# Side-chain replacements in a minibinder against a PIN domain-containing protein

The target was a PIN domain-containing protein from Alphaproteobacteria.

Target sequence: MPCVLDASAVLCLLFSEKGADMVEARLGDASISVVNYTEVLSKLVDRGLDAEEAIRDLSDLDITVLPVGQEVAEEAARLRGLSKEAGLSLGDRFCLALARGLGVPAVTTDRAWKDIAKSAGIKVELVR

Starting binder: NEIVKEYEDLLRPYGLFRARDASGEEDMERALAEFRAQGGDEASEAVLRIRITVLRLLLKLLQARERREREREREREGRRER

The two are predicted to dock like this:
Amino acid sequence: MPCVLDASAVLCLLFSEKGADMVEARLGDASISVVNYTEVLSKLVDRGLDAEEAIRDLSDLDITVLPVGQEVAEEAARLRGLSKEAGLSLGDRFCLALARGLGVPAVTTDRAWKDIAKSAGIKVELVR
Amino acid sequence: NEIVKEYEDLLRPYGLFRARDASGEEDMERALAEFRAQGGDEASEAVLRIRITVLRLLLKLLQARERREREREREREGRRER
Repeated sequence: MPCVLDASAVLCLLFSEKGADMVEARLGDASISVVNYTEVLSKLVDRGLDAEEAIRDLSDLDITVLPVGQEVAEEAARLRGLSKEAGLSLGDRFCLALARGLGVPAVTTDRAWKDIAKSAGIKVELVR
Repeated sequence: NEIVKEYEDLLRPYGLFRARDASGEEDMERALAEFRAQGGDEASEAVLRIRITVLRLLLKLLQARERREREREREREGRRER
């Protein structure tokens, strides 16, 4: 089943946190928005990896990196009102907007997304 | 160290690899080729790729942490010399 991964889900796998097995099972059929992809790379660089190495390592995970266009950006903006109280970042809203546009679940470690999912009609899978 | 042991244990069936000396790309290609030569299927190969990637990345993060610790030690020594 196709899905869109949140940055937290990918980092959960990379850092071998609780739920990593669930994320591993979704790879091969998973996409990530370019915004969230940048967040993952940035976190790895913050932790001391060379950027080129981080890019190469992520390329081995078989995750499809998808661009985001104006329509997805507009949907992310529409989610601002629902997501502000829950503290979701701009990147979180891009992930949710992309998943909504593709008609597939968003996969995350953050329980706060479940409430947004109900209100916005977006499927969310919690891996923690 | 547990991460080093996990990486070496994962790769041992596919050849002898040393976690700190090997190129991650060469280790990956060699391990996958050996896995296929042993009759491994495509789905299991994909899982092996993921696990090698995760452990290799964790080793790199450990090395980066060790470099930061050595740098902090040098800074403390420099302050002592002032």

All structures and outcomes here were predicted by computation, and none was checked at the bench.

## Round 1: E25R and L58Q

Binder E25, in helix 2, lay against target R56, and binder L58, in helix 3, against target F15. Judged against the starting design, the variant's predicted hold was firmer, making it the incumbent.

R25 formed a salt bridge with target D60. Q58 hydrogen-bonded to target S16 and the L13 backbone while touching L14. Both plausibly supplied polar partners for the target, so neither could take sole credit.

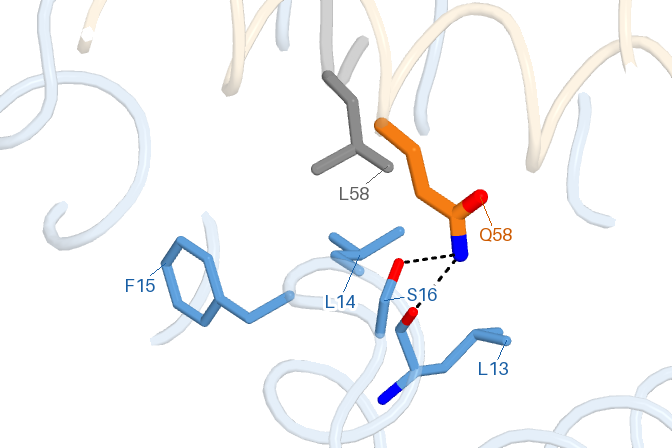
L58Q near target L13, L14, F15 and S16, with the old side chain gray, the new one orange and target residues blue. The close-ups each come from a single predicted structure, whose polar contacts are dashed; the description keeps to bonds found in a majority of the models.

## Round 2: N1S and R25S

Binder N1, at the chain's tip, had no lasting target contact, while R25 paired with target D60. With both replaced, predicted binding went down against the incumbent, which stayed.

Neither serine engaged the target. Serine is short and uncharged, so the missing salt bridge was the likelier cause.

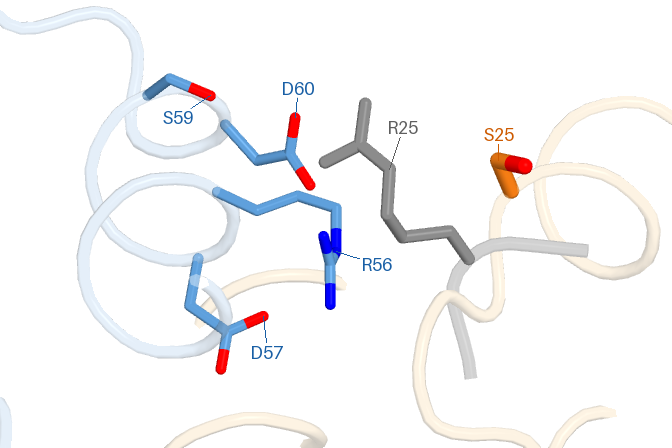
R25S near target R56, D57 and D60.

## Round 3: L57Q and Q58H

In helix 3, binder L57 rested on target L14, D57 and L61, while Q58 bonded to target L13 and S16. The modelled interaction lost a great deal of strength, and the pair was dropped.

No reliable binding arrangement emerged, leaving no new contacts to interpret. Placing a polar amide among leucines may have been costly, as may disturbing Q58's hydrogen bonds.

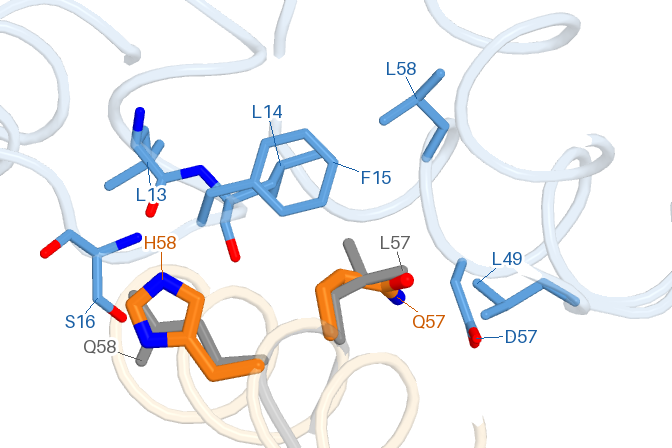
L57Q and Q58H laid onto the earlier design's pose, near target L13, L14, S16 and D57.

## Round 4: I3K and A46R

Binder I3, in helix 1, only grazed target S16, and A46, in helix 3, made no steady contact. The variant's predicted hold was firmer than the incumbent's, and both replacements were carried forward.

K3 remained marginal, but R46 reached target D62 with a salt bridge and hydrogen-bonded to the G28 backbone. Arginine's reach and charge probably explained the gain, although it was not tested alone.

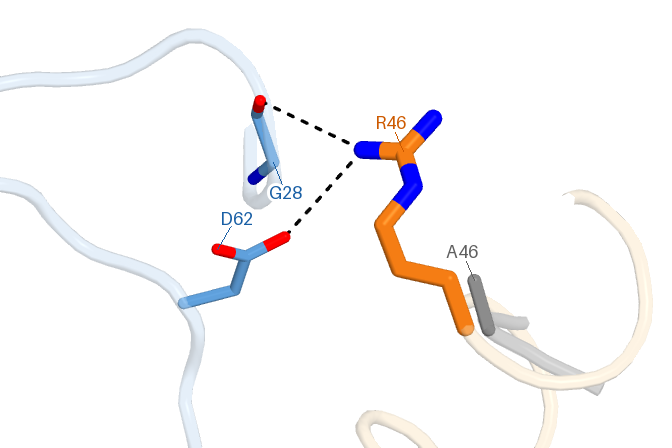
A46R near target G28 and D62.

## Round 5: R25E and R46E

Binder R25 touched target R56 and paired with D60, while R46 engaged target G28 and D62. Reversing both charges sent predicted binding far down, so the incumbent stood.

The binder adopted a different pose, with E25 disengaged and E46 salt-bridged to target R47. Repulsion from the target's aspartates likely disfavored the earlier arrangement.

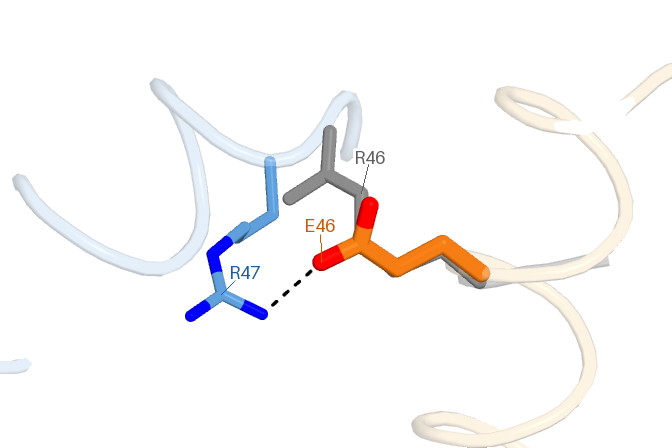
R46E near target R47, with the old binder laid onto the new pose.

## Round 6: R25M and L57T

Binder R25 engaged target R56 and D60, and L57 leaned on target L14, D57 and L61. The computed interaction weakened against the incumbent, and neither replacement was kept.

M25 made no steady contact. T57 still touched target L14 and hydrogen-bonded to D57, but no longer reached L61. The lost charge, the smaller nonpolar surface or both could have been responsible.

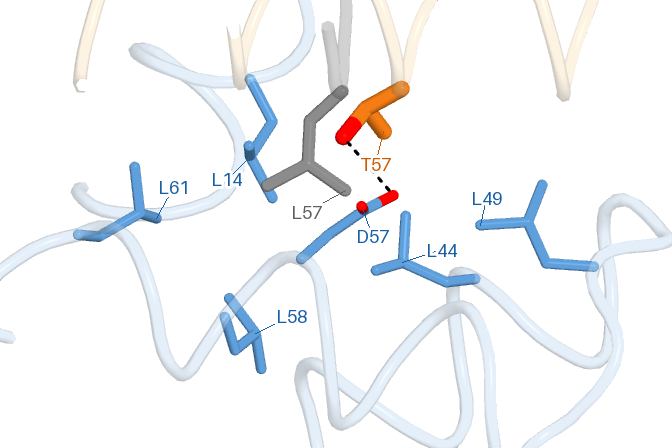
L57T near target L14, D57 and L61.

## Round 7: T53N

Binder T53, in helix 3, sat against target D60 and L61. The variant's predicted hold was neither firmer nor looser than the incumbent's, so threonine stayed.

N53 kept touching target D60 and bonded to its backbone, but gave up L61. The new hydrogen bond may have roughly offset the lost packing.

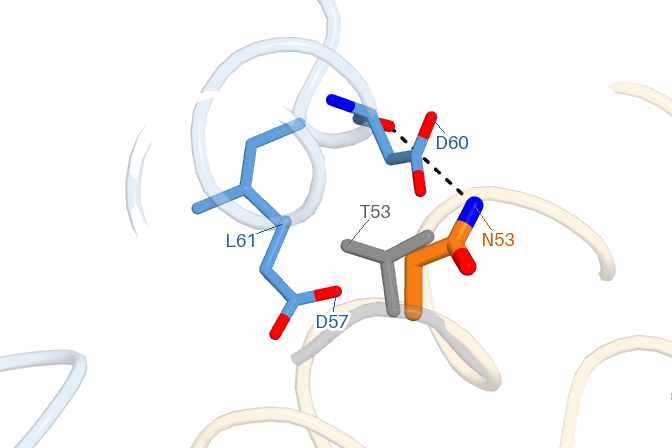
T53N near target D57, D60 and L61.

## Round 8: I50R

Binder I50, in helix 3, contacted target L27 and D62. With arginine there, predicted binding went up, and this variant became the incumbent.

R50 retained those contacts, reached target L61 and formed a salt bridge with D62. Binder R25 also gained a bridge to target D57, though binder R56 lost one to D60. Arginine seemed to suit this mixed surface, laying its hydrocarbon stem against leucines and its charged tip by the aspartate.

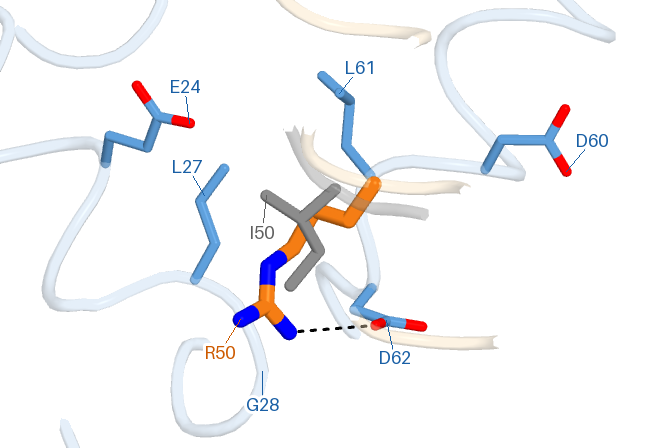
I50R near target L27, L61 and D62.

## Round 9: R49A

Binder R49, in helix 3, lay against target D60. The modelled interaction lost strength relative to the incumbent, so arginine was retained.

A49 touched nothing steadily, and the binder lost R25's bridge to target D57 and R50's contact with target L61. R49 may have steadied its neighbors while adding positive charge beside an acidic patch.

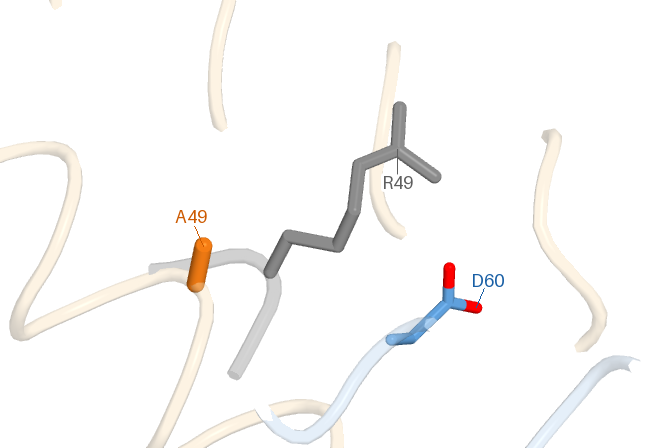
R49A near target D60.

## Round 10: R25Q and R46F

Binder R25 bridged target D57 and D60, despite lying close to the like-charged target R56, and R46 paired with target D62. The variant's predicted hold was looser than the incumbent's, and it was discarded.

Q25 only brushed target R56 and D60, and F46 had no stable contact. A new bridge from binder R49 to target D60 apparently could not repay the loss of both charges.

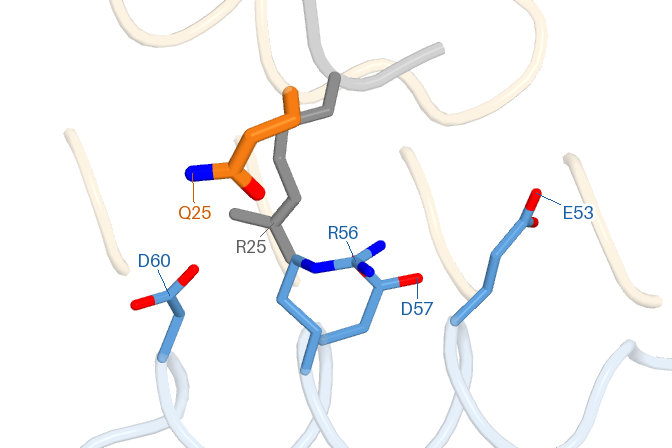
R25Q near target R56, D57 and D60.

## Round 11: R50K

Binder R50 covered target L27 and L61 and paired with D62. With lysine, predicted binding went down, leaving the incumbent in place.

K50 touched only target L27, and binder R46 also lost its bridge to D62. Charge alone evidently did not suffice, perhaps because lysine lacks arginine's broad, flat guanidinium group.

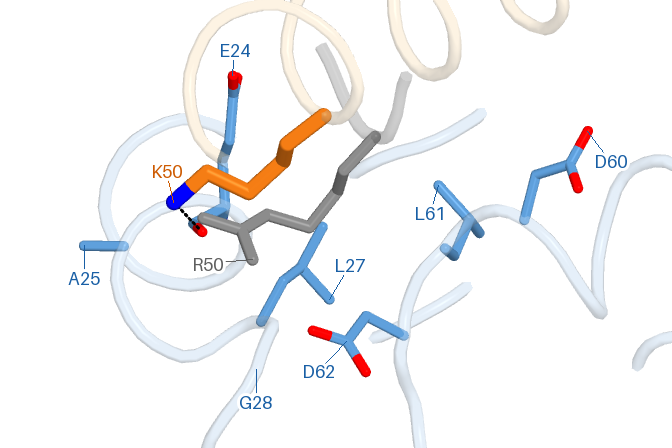
R50K near target L27, L61 and D62.

## Round 12: R46H and L61Q

Binder R46 paired with target D62, while binder L61, in helix 3, nestled among target L14, F15, L44, R47 and L49. The computed interaction was weaker than the incumbent's, and the pair was dropped.

H46 traded the salt bridge for a hydrogen bond to target D62, and Q61 touched only target F15. Glutamine probably suited this largely nonpolar pocket poorly, though the histidine may have contributed.

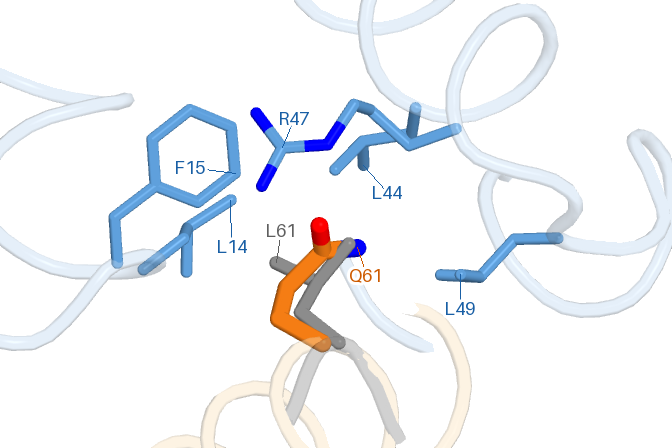
L61Q near target L14, F15, L44, R47 and L49.

## Round 13: V54L and L61Y

Binder V54, in helix 3, touched target L13 and E24, and binder L61 occupied the pocket around target F15. The variant's predicted hold was looser, so the incumbent remained.

L54 kept valine's partners. Y61 kept most of the pocket and hydrogen-bonded to target D57, but lost R47. Meanwhile, binder R25 and R46 lost their bridges to target D57 and D62, respectively. Extra bulk at either site may have nudged the helix.

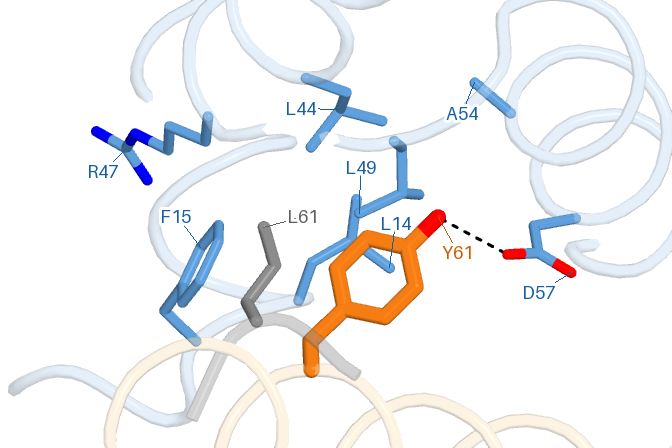
L61Y near target L14, F15, L44, L49 and D57.

## Round 14: R49D and R51K

Binder R49 rested on target D60, and R51, also in helix 3, paired with target E24. Predicted binding fell far below the incumbent's, and both replacements were rejected.

D49 made no lasting contact, K51 scarcely reached target E24, and binder R46 lost its bridge to target D62. Negative charge near the target's aspartates plausibly compounded the loss of the E24 pairing.

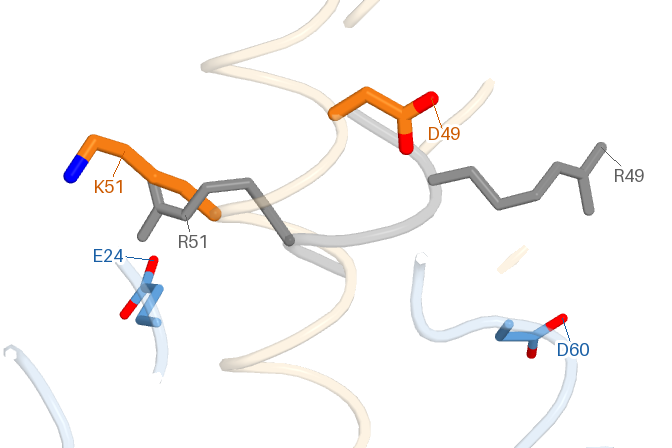
R49D and R51K near target D60 and E24.

## Round 15: R25M and R50M

Binder R25 bridged target D57 and D60, while R50 spanned target L27, L61 and D62. The modelled interaction lost much of its strength, leaving the incumbent unchanged.

M25 was disengaged, and M50 merely touched target D62. Methionine is long and flexible but cannot form salt bridges, which probably mattered along this acidic stretch.

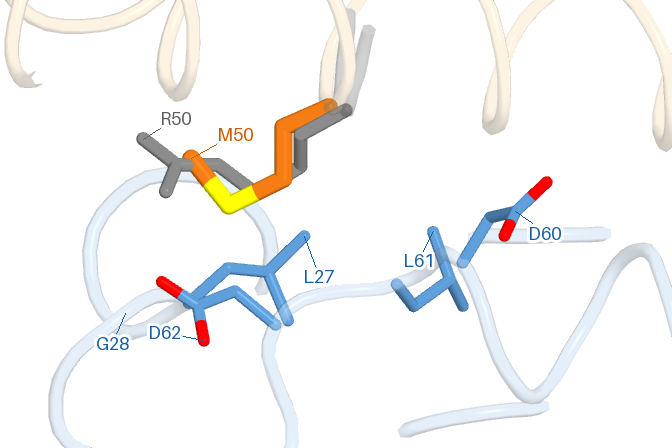
R50M near target L27, L61 and D62.

## Round 16: T53Y and A64E

Binder T53 now contacted target D57, D60 and L61, and A64, further along helix 3, grazed target R47. The variant's predicted hold was looser than the incumbent's, and it was set aside.

Y53 touched only target D60, and E64 met target G48 without pairing with R47. The ring may have fitted threonine's space badly, but its effect could not be separated from the glutamate's.

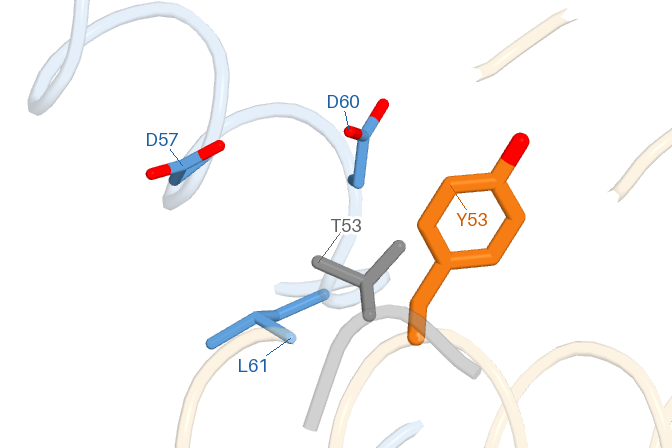
T53Y near target D57, D60 and L61.

## Round 17: V54N

Binder V54 sat against target L13 and E24. With asparagine, predicted binding went down, and valine stayed.

N54 kept target L13 but lost E24. Setting a polar amide against leucine, with no hydrogen bond in return, was a likely cost.

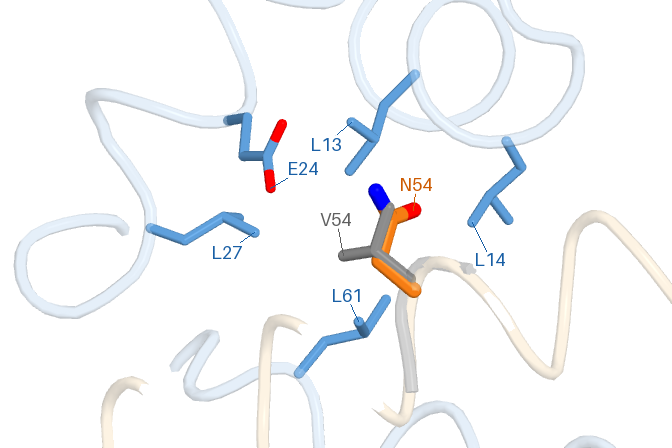
V54N near target L13 and E24.

## Round 18: A64N

Binder A64 made only glancing contact with target R47. The computed interaction kept about the incumbent's strength, and the replacement was not adopted.

N64 hydrogen-bonded to the backbone of target R47 and G48. At the interface's edge, such bonds may simply have replaced bonds to water.

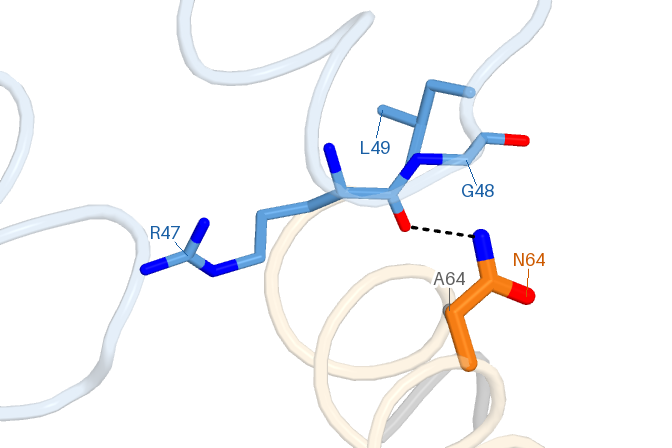
A64N near target R47 and G48.

## Round 19: V54Y

Binder V54 again started against target L13 and E24. The variant's predicted hold was far looser than the incumbent's, so it was discarded.

Y54 kept both partners and added a hydrogen bond to target E24, so the contacts did not explain the drop. Crowding by the ring was one possibility.

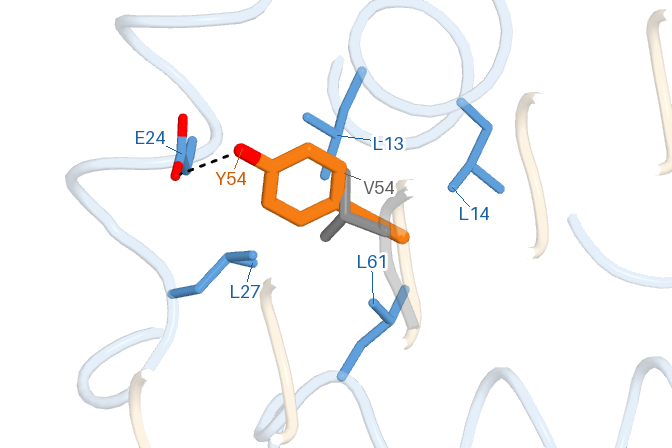
V54Y near target L13 and E24.

## The best design

The round 8 variant, carrying I3K, E25R, A46R, I50R and L58Q, finished best. It had a confidently modelled interface and far better predicted binding than the starting design.

Final binder: NEKVKEYEDLLRPYGLFRARDASGREDMERALAEFRAQGGDEASERVLRRRITVLRLQLKLLQARERREREREREREGRRER

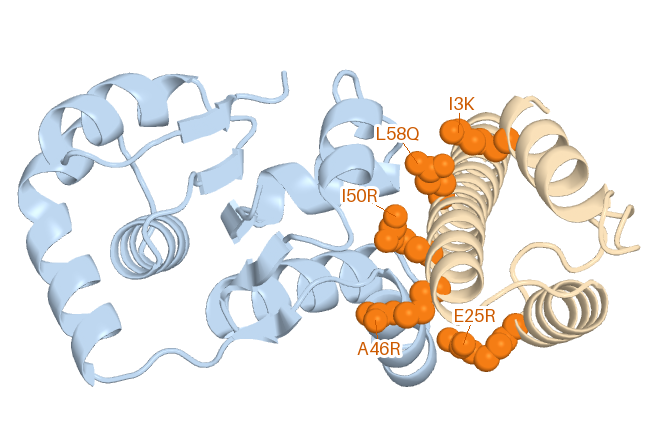
The whole final complex, with the target pale blue, the binder pale orange and side chains that differ from the start as orange spheres.

## What this target wants

The predictions favored arginines facing the target's acidic residues: binder R25 at D57 and D60, R49 beside D60, and R46 and R50 at D62. Binder R51 paired with target E24, while binder R56 and K60, never replaced, paired with target D57. The single replacements at 49 and 50 gave the clearest evidence, and at 50 even lysine fell short.

Against the nonpolar patch, the predictions favored compact hydrophobic side chains: binder V54 on target L13, binder L57 on L14, and binder L61 in the pocket around F15. Beside them, binder Q58 supplied hydrogen bonds to target S16 and the L13 backbone. Binder positions 53 and 64 tolerated asparagine without benefit.

The predictions argued against neutral or acidic replacements for the arginines, polar residues at binder 54, 57 and 61, and tyrosine at 53, 54 and 61, although much of that evidence came from paired replacements. An extra hydrogen bond was no guarantee of stronger predicted binding.